Biochemist: What surface does the binder cover on this target, a CdiI immunity protein domain-containing protein from Polyangiaceae?

The target sequence is: MVKTQLAAIRRLCADLGLPEGGPYTQDWAYELPEEFRSEAHFYRYVDAYQNAAYGDLERQVLVELTLDVVNDLMQRDGGTGEAAWSTLATVIRRHPGLHRDQVEYWASFDADLEDAFTLTPLVRELWNELYGA

The starting binder, an 85-residue minibinder, is: MSEAEKILEELKKFLRKAEARIKEMKKRGKSVEELKEELEKIKEEAKQIIAQIPDEEYRLAGAMIYKRGVDRIEEMIRKYDERRR

The predicted pose of the binder on its target:
């Protein structure tokens, strides 16, 4: 059985007050408005991850959102970004198998660092910690 | 493979080619404005590919492929901009 991310995204949008998309798009899937990419929203998403009622799909969506936001925070304020990354890395370590694809994507091993995400060096370190053995 | 799955593979291929095109434009010394204009064309064409998918669940999968591909290109352009300042 394959549970879809659509239901998880709709649930999270309703629970967190995130914008829903149109009939053929999801706003956060194309571009999450800047007002939802703040430090405060990052911690709201981390808190939501703890909700026992959420399953694997909701947690995967939440990690995708938080990776986007941490990368933004790192670009704006390195100190804020580093603190957020430390928190997010802890979250990912709780379920490393669940988030493997996401960590692999952000590690961007197929890209030179000059073309990769700001967060990529830190994600590569986490990849090696979790999957390098 | 279903029609929706074929369109998703077309989308992945399109975005990989688009990324390669942006890398080539960087090597040729194109301006940040030219790269941003090309990205807007890439976004529009990718959205048109996604619009061909009739199944809502597969359209969502397409949107996620789009997001990941566009995010990579946006980051490349941002870093290019920073280096040229």
């Amino acid at each position: 059985m394959v549970k879809t991310q659509l239901a998880a995204i709709r649930r999270l949008c309703a629970d967190l007050g995130l914008p829903e998309g149109g009939p053929y798009t999801q706003d956060w899937a194309y571009e999450l408005p800047e007002e939802f990419r703040s430090e405060a929203h990052f911690y709201r998403y981390v808190d939501a991850y703890q909700n026992a009622a959420y399953g694997d799909l909701e947690r995967q969506v939440l990690v995708e959102l938080t990776l986007d936001v941490v990368n933004d925070l790192m670009q704006r304020d390195g100190g804020t970004g580093e603190a957020a990354w430390s928190t997010l890395a802890t979250v990912i370590r709780r379920h490393p198998g669940l988030h493997r694809d996401q960590v692999e994507y952000w590690a961007s091993f197929d890209a030179d660092l000059e073309d990769a995400f700001t967060l990529t060096p830190l994600v590569r370190e986490l990849w090696n910690e979790l999957y390098g053995a | 493979m279903s029609e929706a799955e074929k369109i998703l593979e077309e989308l992945k291929k399109f975005l990989r080619k688009a990324e390669a095109r942006i890398k080539e434009m960087k090597k040729r010394g194109k301006s940040v404005e030219e790269l941003k204009e090309e990205l807007e064309k890439i976004k529009e064409e990718a959205k048109q590919i996604i619009a061909q998918i009739p199944d809502e669940e597969y359209r969502l999968a397409g949107a996620m492929i789009y997001k990941r591909g566009v995010d990579r290109i946006e980051e490349m352009i941002r870093k290019y901009d920073e280096r040229r300042r």

Structural biologist: It spans a hydrophobic patch at target L6, I9 and Y30, an acidic helix carrying E64 and D68, and the stretch from Y105 to T118, largely a loop of acidic and nonpolar residues. The binder's third helix makes most of the contacts. Every structure and binding outcome here is a computed prediction, not a measurement.

Biochemist: Taking that binder as the parent sequence, what does R72K do?

Structural biologist: Predicted binding is about the same. In the third helix, lysine keeps arginine's hydrogen bond to target S108 and salt bridge with D110, but no longer rests against Y105 and F117. Binder K23 also settles against target D115. A positive, hydrogen-bonding tip may be enough here. The parent sequence stays.

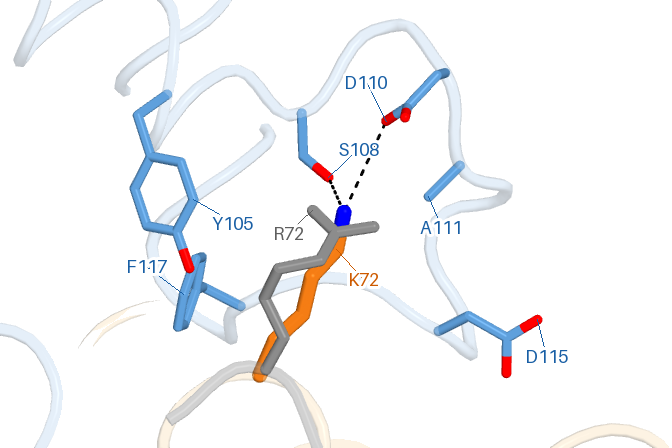
R72K near target Y105, S108, D110 and F117, with the old side chain gray, the new one orange and target residues blue. In every panel, a dashed line is a polar contact in that particular model; the text goes by what most predictions agree on, which may be fewer bonds.

Biochemist: What about R68E, in the same helix?

Structural biologist: That is a large predicted loss. Binder R68 forms a salt bridge with target E64, lies against Y105 and hydrogen-bonds to it through the backbone. The mutant has no reliable placement on the target. Glutamate would face E64 with the same charge, probably turning attraction into repulsion.

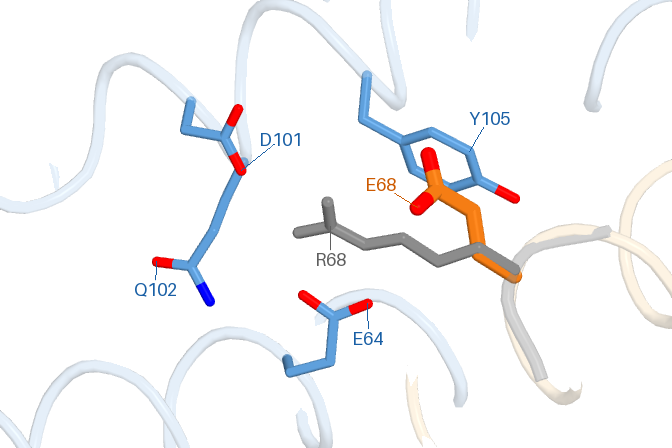
R68E, overlaid on the parent pose, near target E64 and Y105.

Biochemist: And K23P, in the first helix?

Structural biologist: The mutant is a much poorer predicted binder, with no convincing bound arrangement. Binder K23 only grazes target D115, so lost contacts explain little. Proline lacks the backbone NH that a helix needs, and may distort this one.

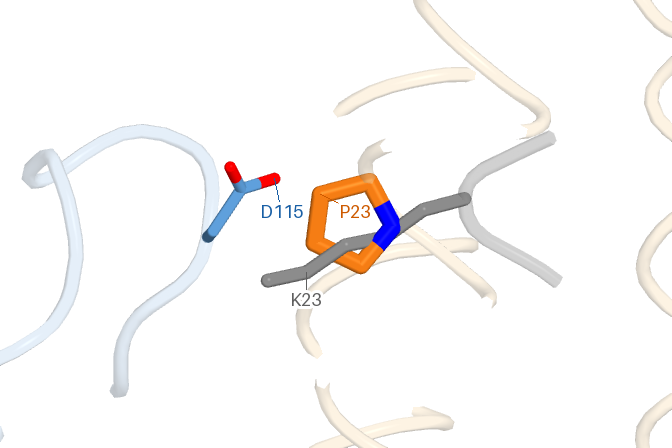
K23P near target D115.

Biochemist: How do E57I and E75G fare together?

Structural biologist: Predicted binding is far weaker, and the complex becomes uncertain. In the third helix, binder E57 rests on target L6, while E75 hydrogen-bonds to N71, Q75 and T118 and leans on F117. Glycine has no side chain for that network and tends to loosen helices. It is a plausible cause, but the mutations aren't separated.

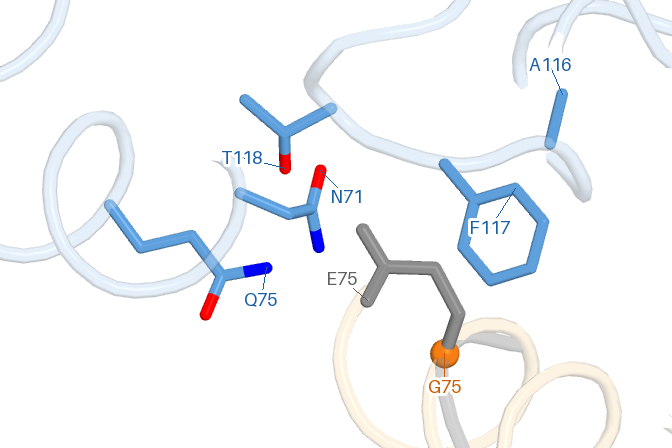
E75G, overlaid on the parent pose, near target N71, Q75, F117 and T118.

Biochemist: What happens with K26D?

Structural biologist: It is expected to be a weaker binder. From the first helix, K26 pairs with target D115, whereas aspartate finds no lasting partner, presumably because both are negative. Binder K23 takes over a salt bridge to D115, but binder R72 loses its bridge to target D110, and binder R78 its hydrogen bond to target Q75.

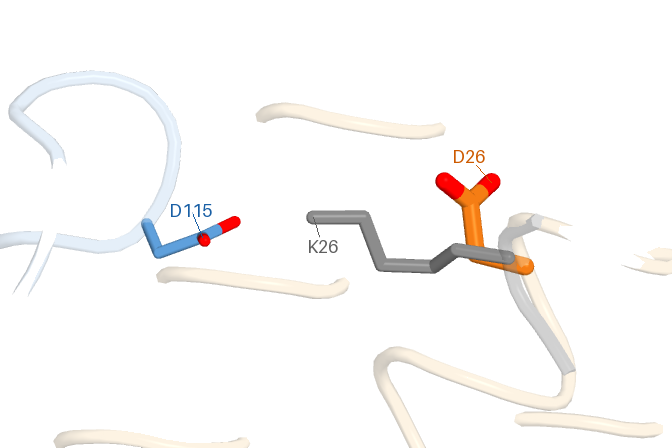
K26D near target D115.

Biochemist: Back in the third helix, what about K67A?

Structural biologist: By the model, it is far less likely to bind. Binder K67 lies against target A29 and forms a salt bridge with D68. The mutant cannot be placed with confidence, which suggests that alanine's methyl group lacks the reach and charge this site needs.

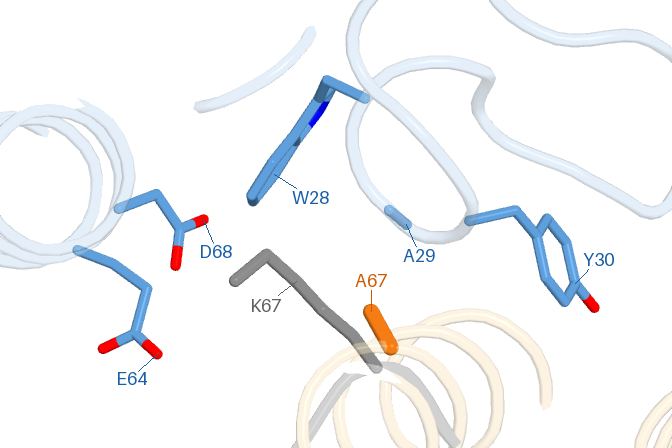
K67A, overlaid on the parent pose, near target A29, E64 and D68.

Biochemist: And K67R combined with R78T?

Structural biologist: This is a poorer predicted binder. Arginine at 67 still touches target A29 but misses the bridge to D68, despite keeping the charge. Further along the helix, threonine loses the packing and hydrogen bond that binder R78 has with target Q75, perhaps because it is too short. Either mutation could be responsible.

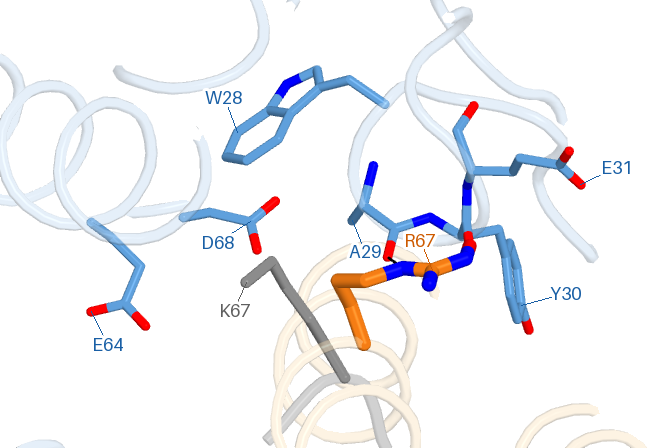
K67R near target A29, E64 and D68.

Biochemist: What comes of I50F with K67Y?

Structural biologist: A large predicted loss, without a trustworthy model of the complex. Binder I50, in the second helix, sits against target Y30, where phenylalanine might be too bulky. Tyrosine at 67 offers target D68 no positive charge. That fits the alanine result, though this pair can't apportion the blame.

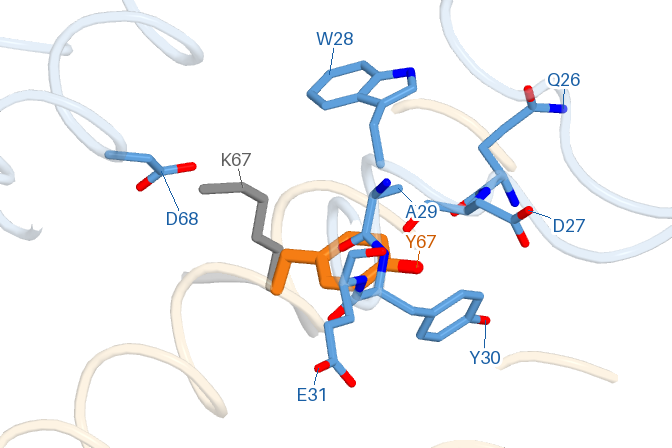
K67Y, overlaid on the parent pose, near target A29, Y30 and D68.

Biochemist: How does R68L compare?

Structural biologist: It is expected to be a much weaker binder, and no dependable pose emerges. Leucine could in principle lie against target Y105, but it cannot replace arginine's salt bridge with E64. So the glutamate result probably reflects more than repulsion.

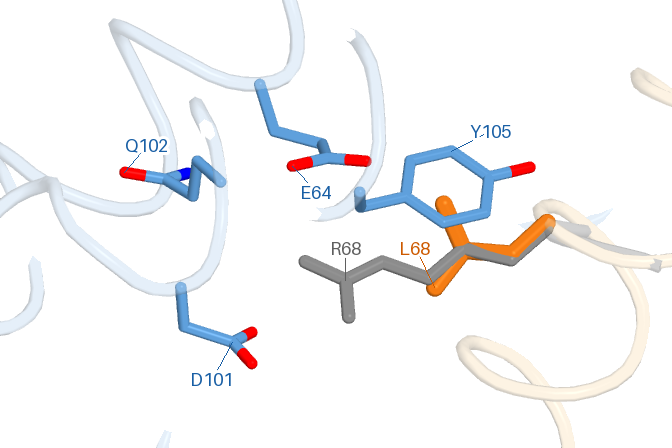
R68L, overlaid on the parent pose, near target E64 and Y105.

Biochemist: And R68I?

Structural biologist: Predicted binding is again far weaker, with the binder's position unresolved. Isoleucine branches close to the backbone and is uncharged. Arginine seems to suit this spot because it can both run alongside target Y105 and bring a positive charge to E64.

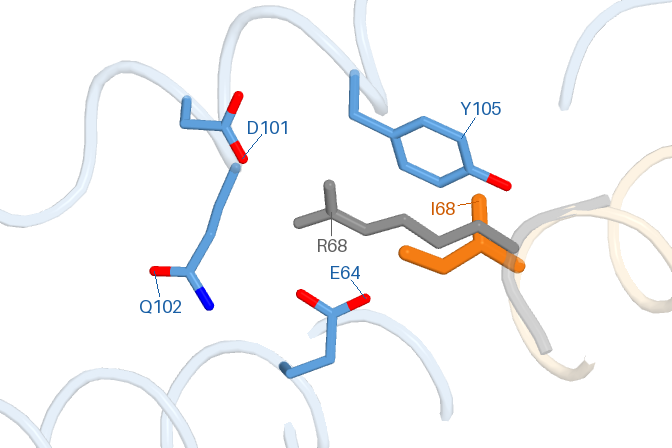
R68I, overlaid on the parent pose, near target E64 and Y105.

Biochemist: What about K26N together with R83Y?

Structural biologist: The model makes this mutant much less likely to bind and gives it no clear placement. Binder K26 bridges to target D115, while R83, near the end of the third helix, just brushes E114. Both mutations remove positive charge beside an acidic loop, a possible explanation, though their shares are unknown.

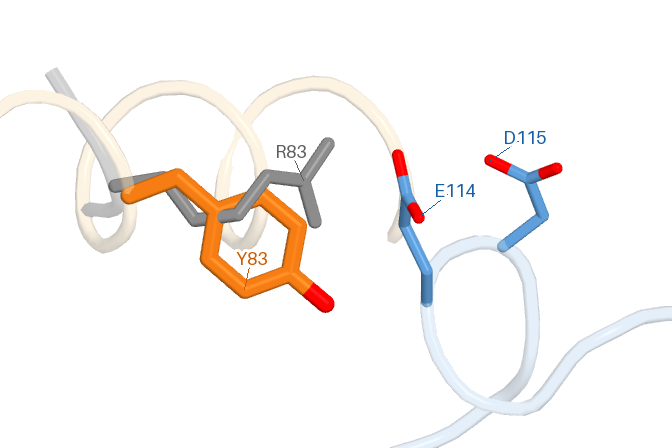
R83Y near target E114 and D115.

Biochemist: And R59N with R68Y?

Structural biologist: That pair is a far poorer predicted binder, with no credible pose. Binder R59, early in the third helix, has only a glancing contact with target P23. Tyrosine at 68 cannot form the salt bridge to target E64. The single mutations at 68 make it the likelier cause, without clearing R59N.

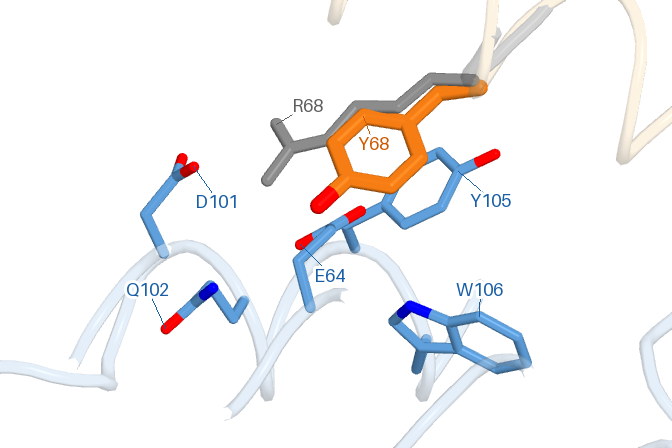
R68Y, overlaid on the parent pose, near target E64, Y105 and W106.

Biochemist: What do E56T and K79I do together?

Structural biologist: They bring a large predicted loss and leave the binding mode in doubt. The positions lie toward opposite ends of the third helix. Binder E56 touches target L6 and pairs with R10, while binder K79 hydrogen-bonds to the backbone of target L113 and A116. Threonine lacks the charge for one job and isoleucine the donor for the other, so both may contribute.

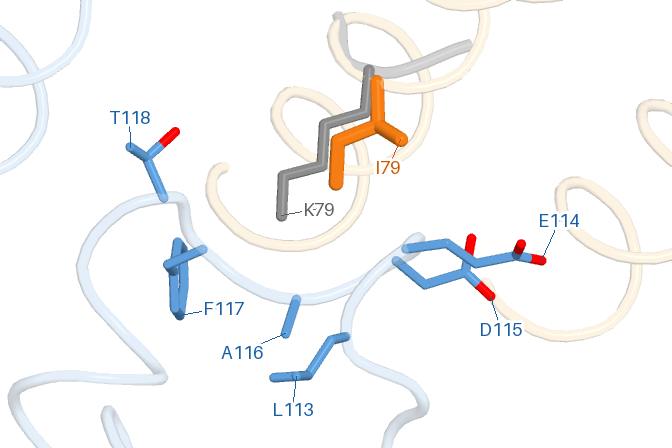
K79I, overlaid on the parent pose, near target L113, E114 and A116.

Biochemist: What about K79L by itself?

Structural biologist: Predicted binding is weaker. Leucine rests against target E114, but lysine's hydrogen bonds to the L113 and A116 backbone are gone. Elsewhere, binder Y66 and K67 gain polar contacts with target E31 and E64, while binder E57 leaves target L6. The loop appears to prefer a donor for its carbonyls over a nonpolar neighbour.

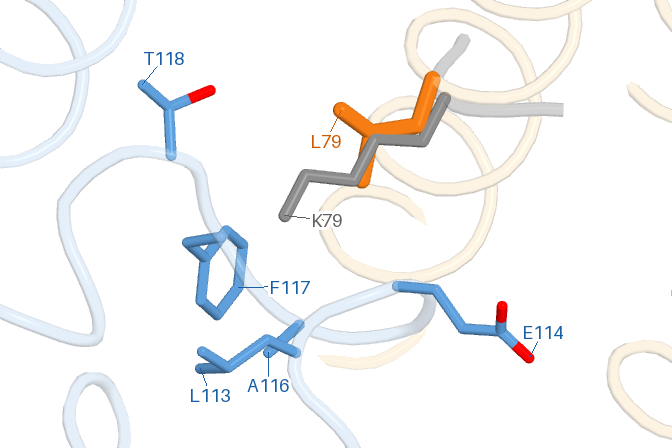
K79L near target L113, E114 and A116.

Biochemist: How does D71R fare?

Structural biologist: It is a predicted gain. Binder D71, midway along the third helix, sits close to the equally negative target D68. Arginine forms salt bridges with target D68 and D72 and still lies against F117. It also approaches the positive target R37, but exchanging repulsion for attraction at the acidic helix apparently outweighs that. Binder R78 shifts its hydrogen bond from target Q75 to T118. This mutant becomes the parent sequence.

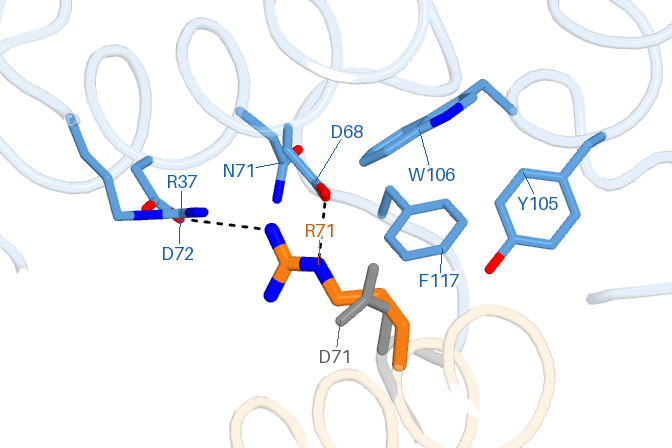
D71R near target R37, D68, D72 and F117.

Biochemist: On that background, what about E75D with R78W?

Structural biologist: This is expected to be a much stronger binder. The shorter aspartate keeps glutamate's contacts with target Q75, F117 and T118, and adds a hydrogen bond to N71 that the current parent sequence lacks. Tryptophan gives up arginine's hydrogen bond to T118 but still lies against Q75, offering a broad, flat face.

Farther away, binder K47 gains a salt bridge with target E31, and binder R59 a hydrogen bond to the target P23 backbone. Binder K67 loses its bridge to target D68, and binder R68 and R72 each lose a contact with target Y105. The binder may be settling into a better fit, but neither mutation can be credited alone. Both carry forward into the parent sequence.

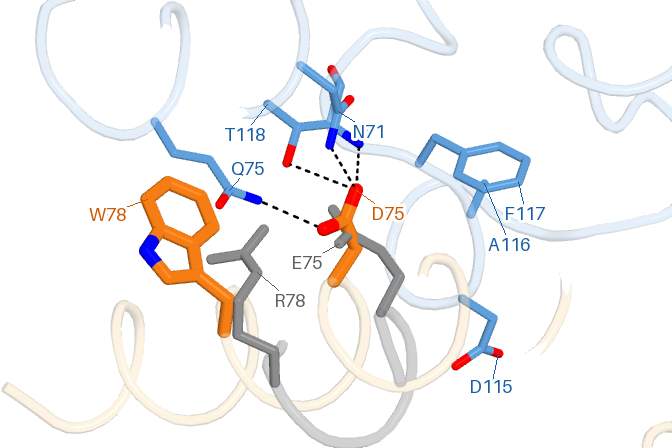
E75D and R78W near target N71, Q75, F117 and T118.

Biochemist: And R68M with R71N?

Structural biologist: By the model, it is far less likely to bind. Methionine stays against target Y105 and regains the backbone hydrogen bond, but loses arginine's bridge to E64. Asparagine hydrogen-bonds to target D68, giving up the salt bridges with D68 and D72 and the packing on N71 and F117. Removing positive charge opposite the acidic helix is the likely explanation, although the two effects aren't isolated. The parent sequence stays.

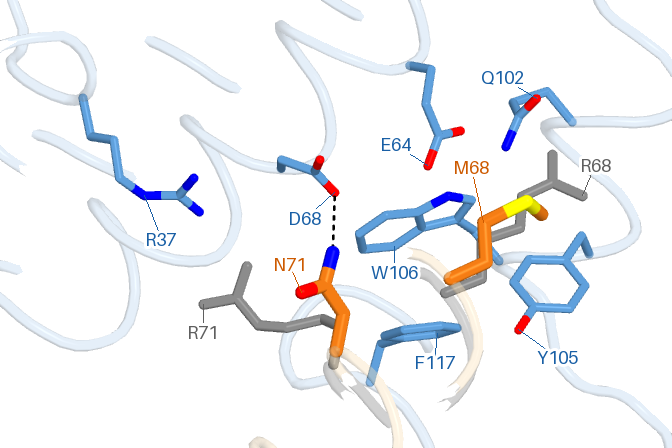
R68M and R71N near target E64, D68, Y105 and F117.

Biochemist: Which design comes out best overall?

Structural biologist: The one carrying D71R, E75D and R78W. It is a far better predicted binder than the start, with a confidently modelled interface.

Its sequence is: MSEAEKILEELKKFLRKAEARIKEMKKRGKSVEELKEELEKIKEEAKQIIAQIPDEEYRLAGAMIYKRGVRRIEDMIWKYDERRR

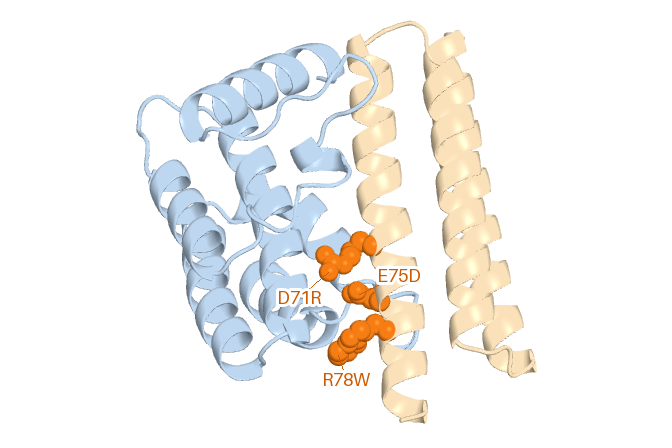
The final complex, with the target pale blue, the binder pale orange and side chains that differ from the start as orange spheres.

Biochemist: So what does this target want from a binder?

Structural biologist: The predictions favor long, positive side chains facing its acidic helix: lysine at binder 67 and arginine at 68 and 71, opposite target E64, D68 and D72. Along the target's loop, they favor lysine at binder 26 for D115, lysine at 79 for the backbone carbonyls, and either arginine or lysine at 72. Aspartate at binder 75, bonding to target N71, Q75 and T118, is favored together with tryptophan at 78. Binder L60, A63 and Y66 cover the hydrophobic patch, though no mutant tests them.

The predictions argue against acidic residues at binder 26, 68 or 71, nonpolar replacements at 67, 68 or 79, and proline at 23 in the first helix.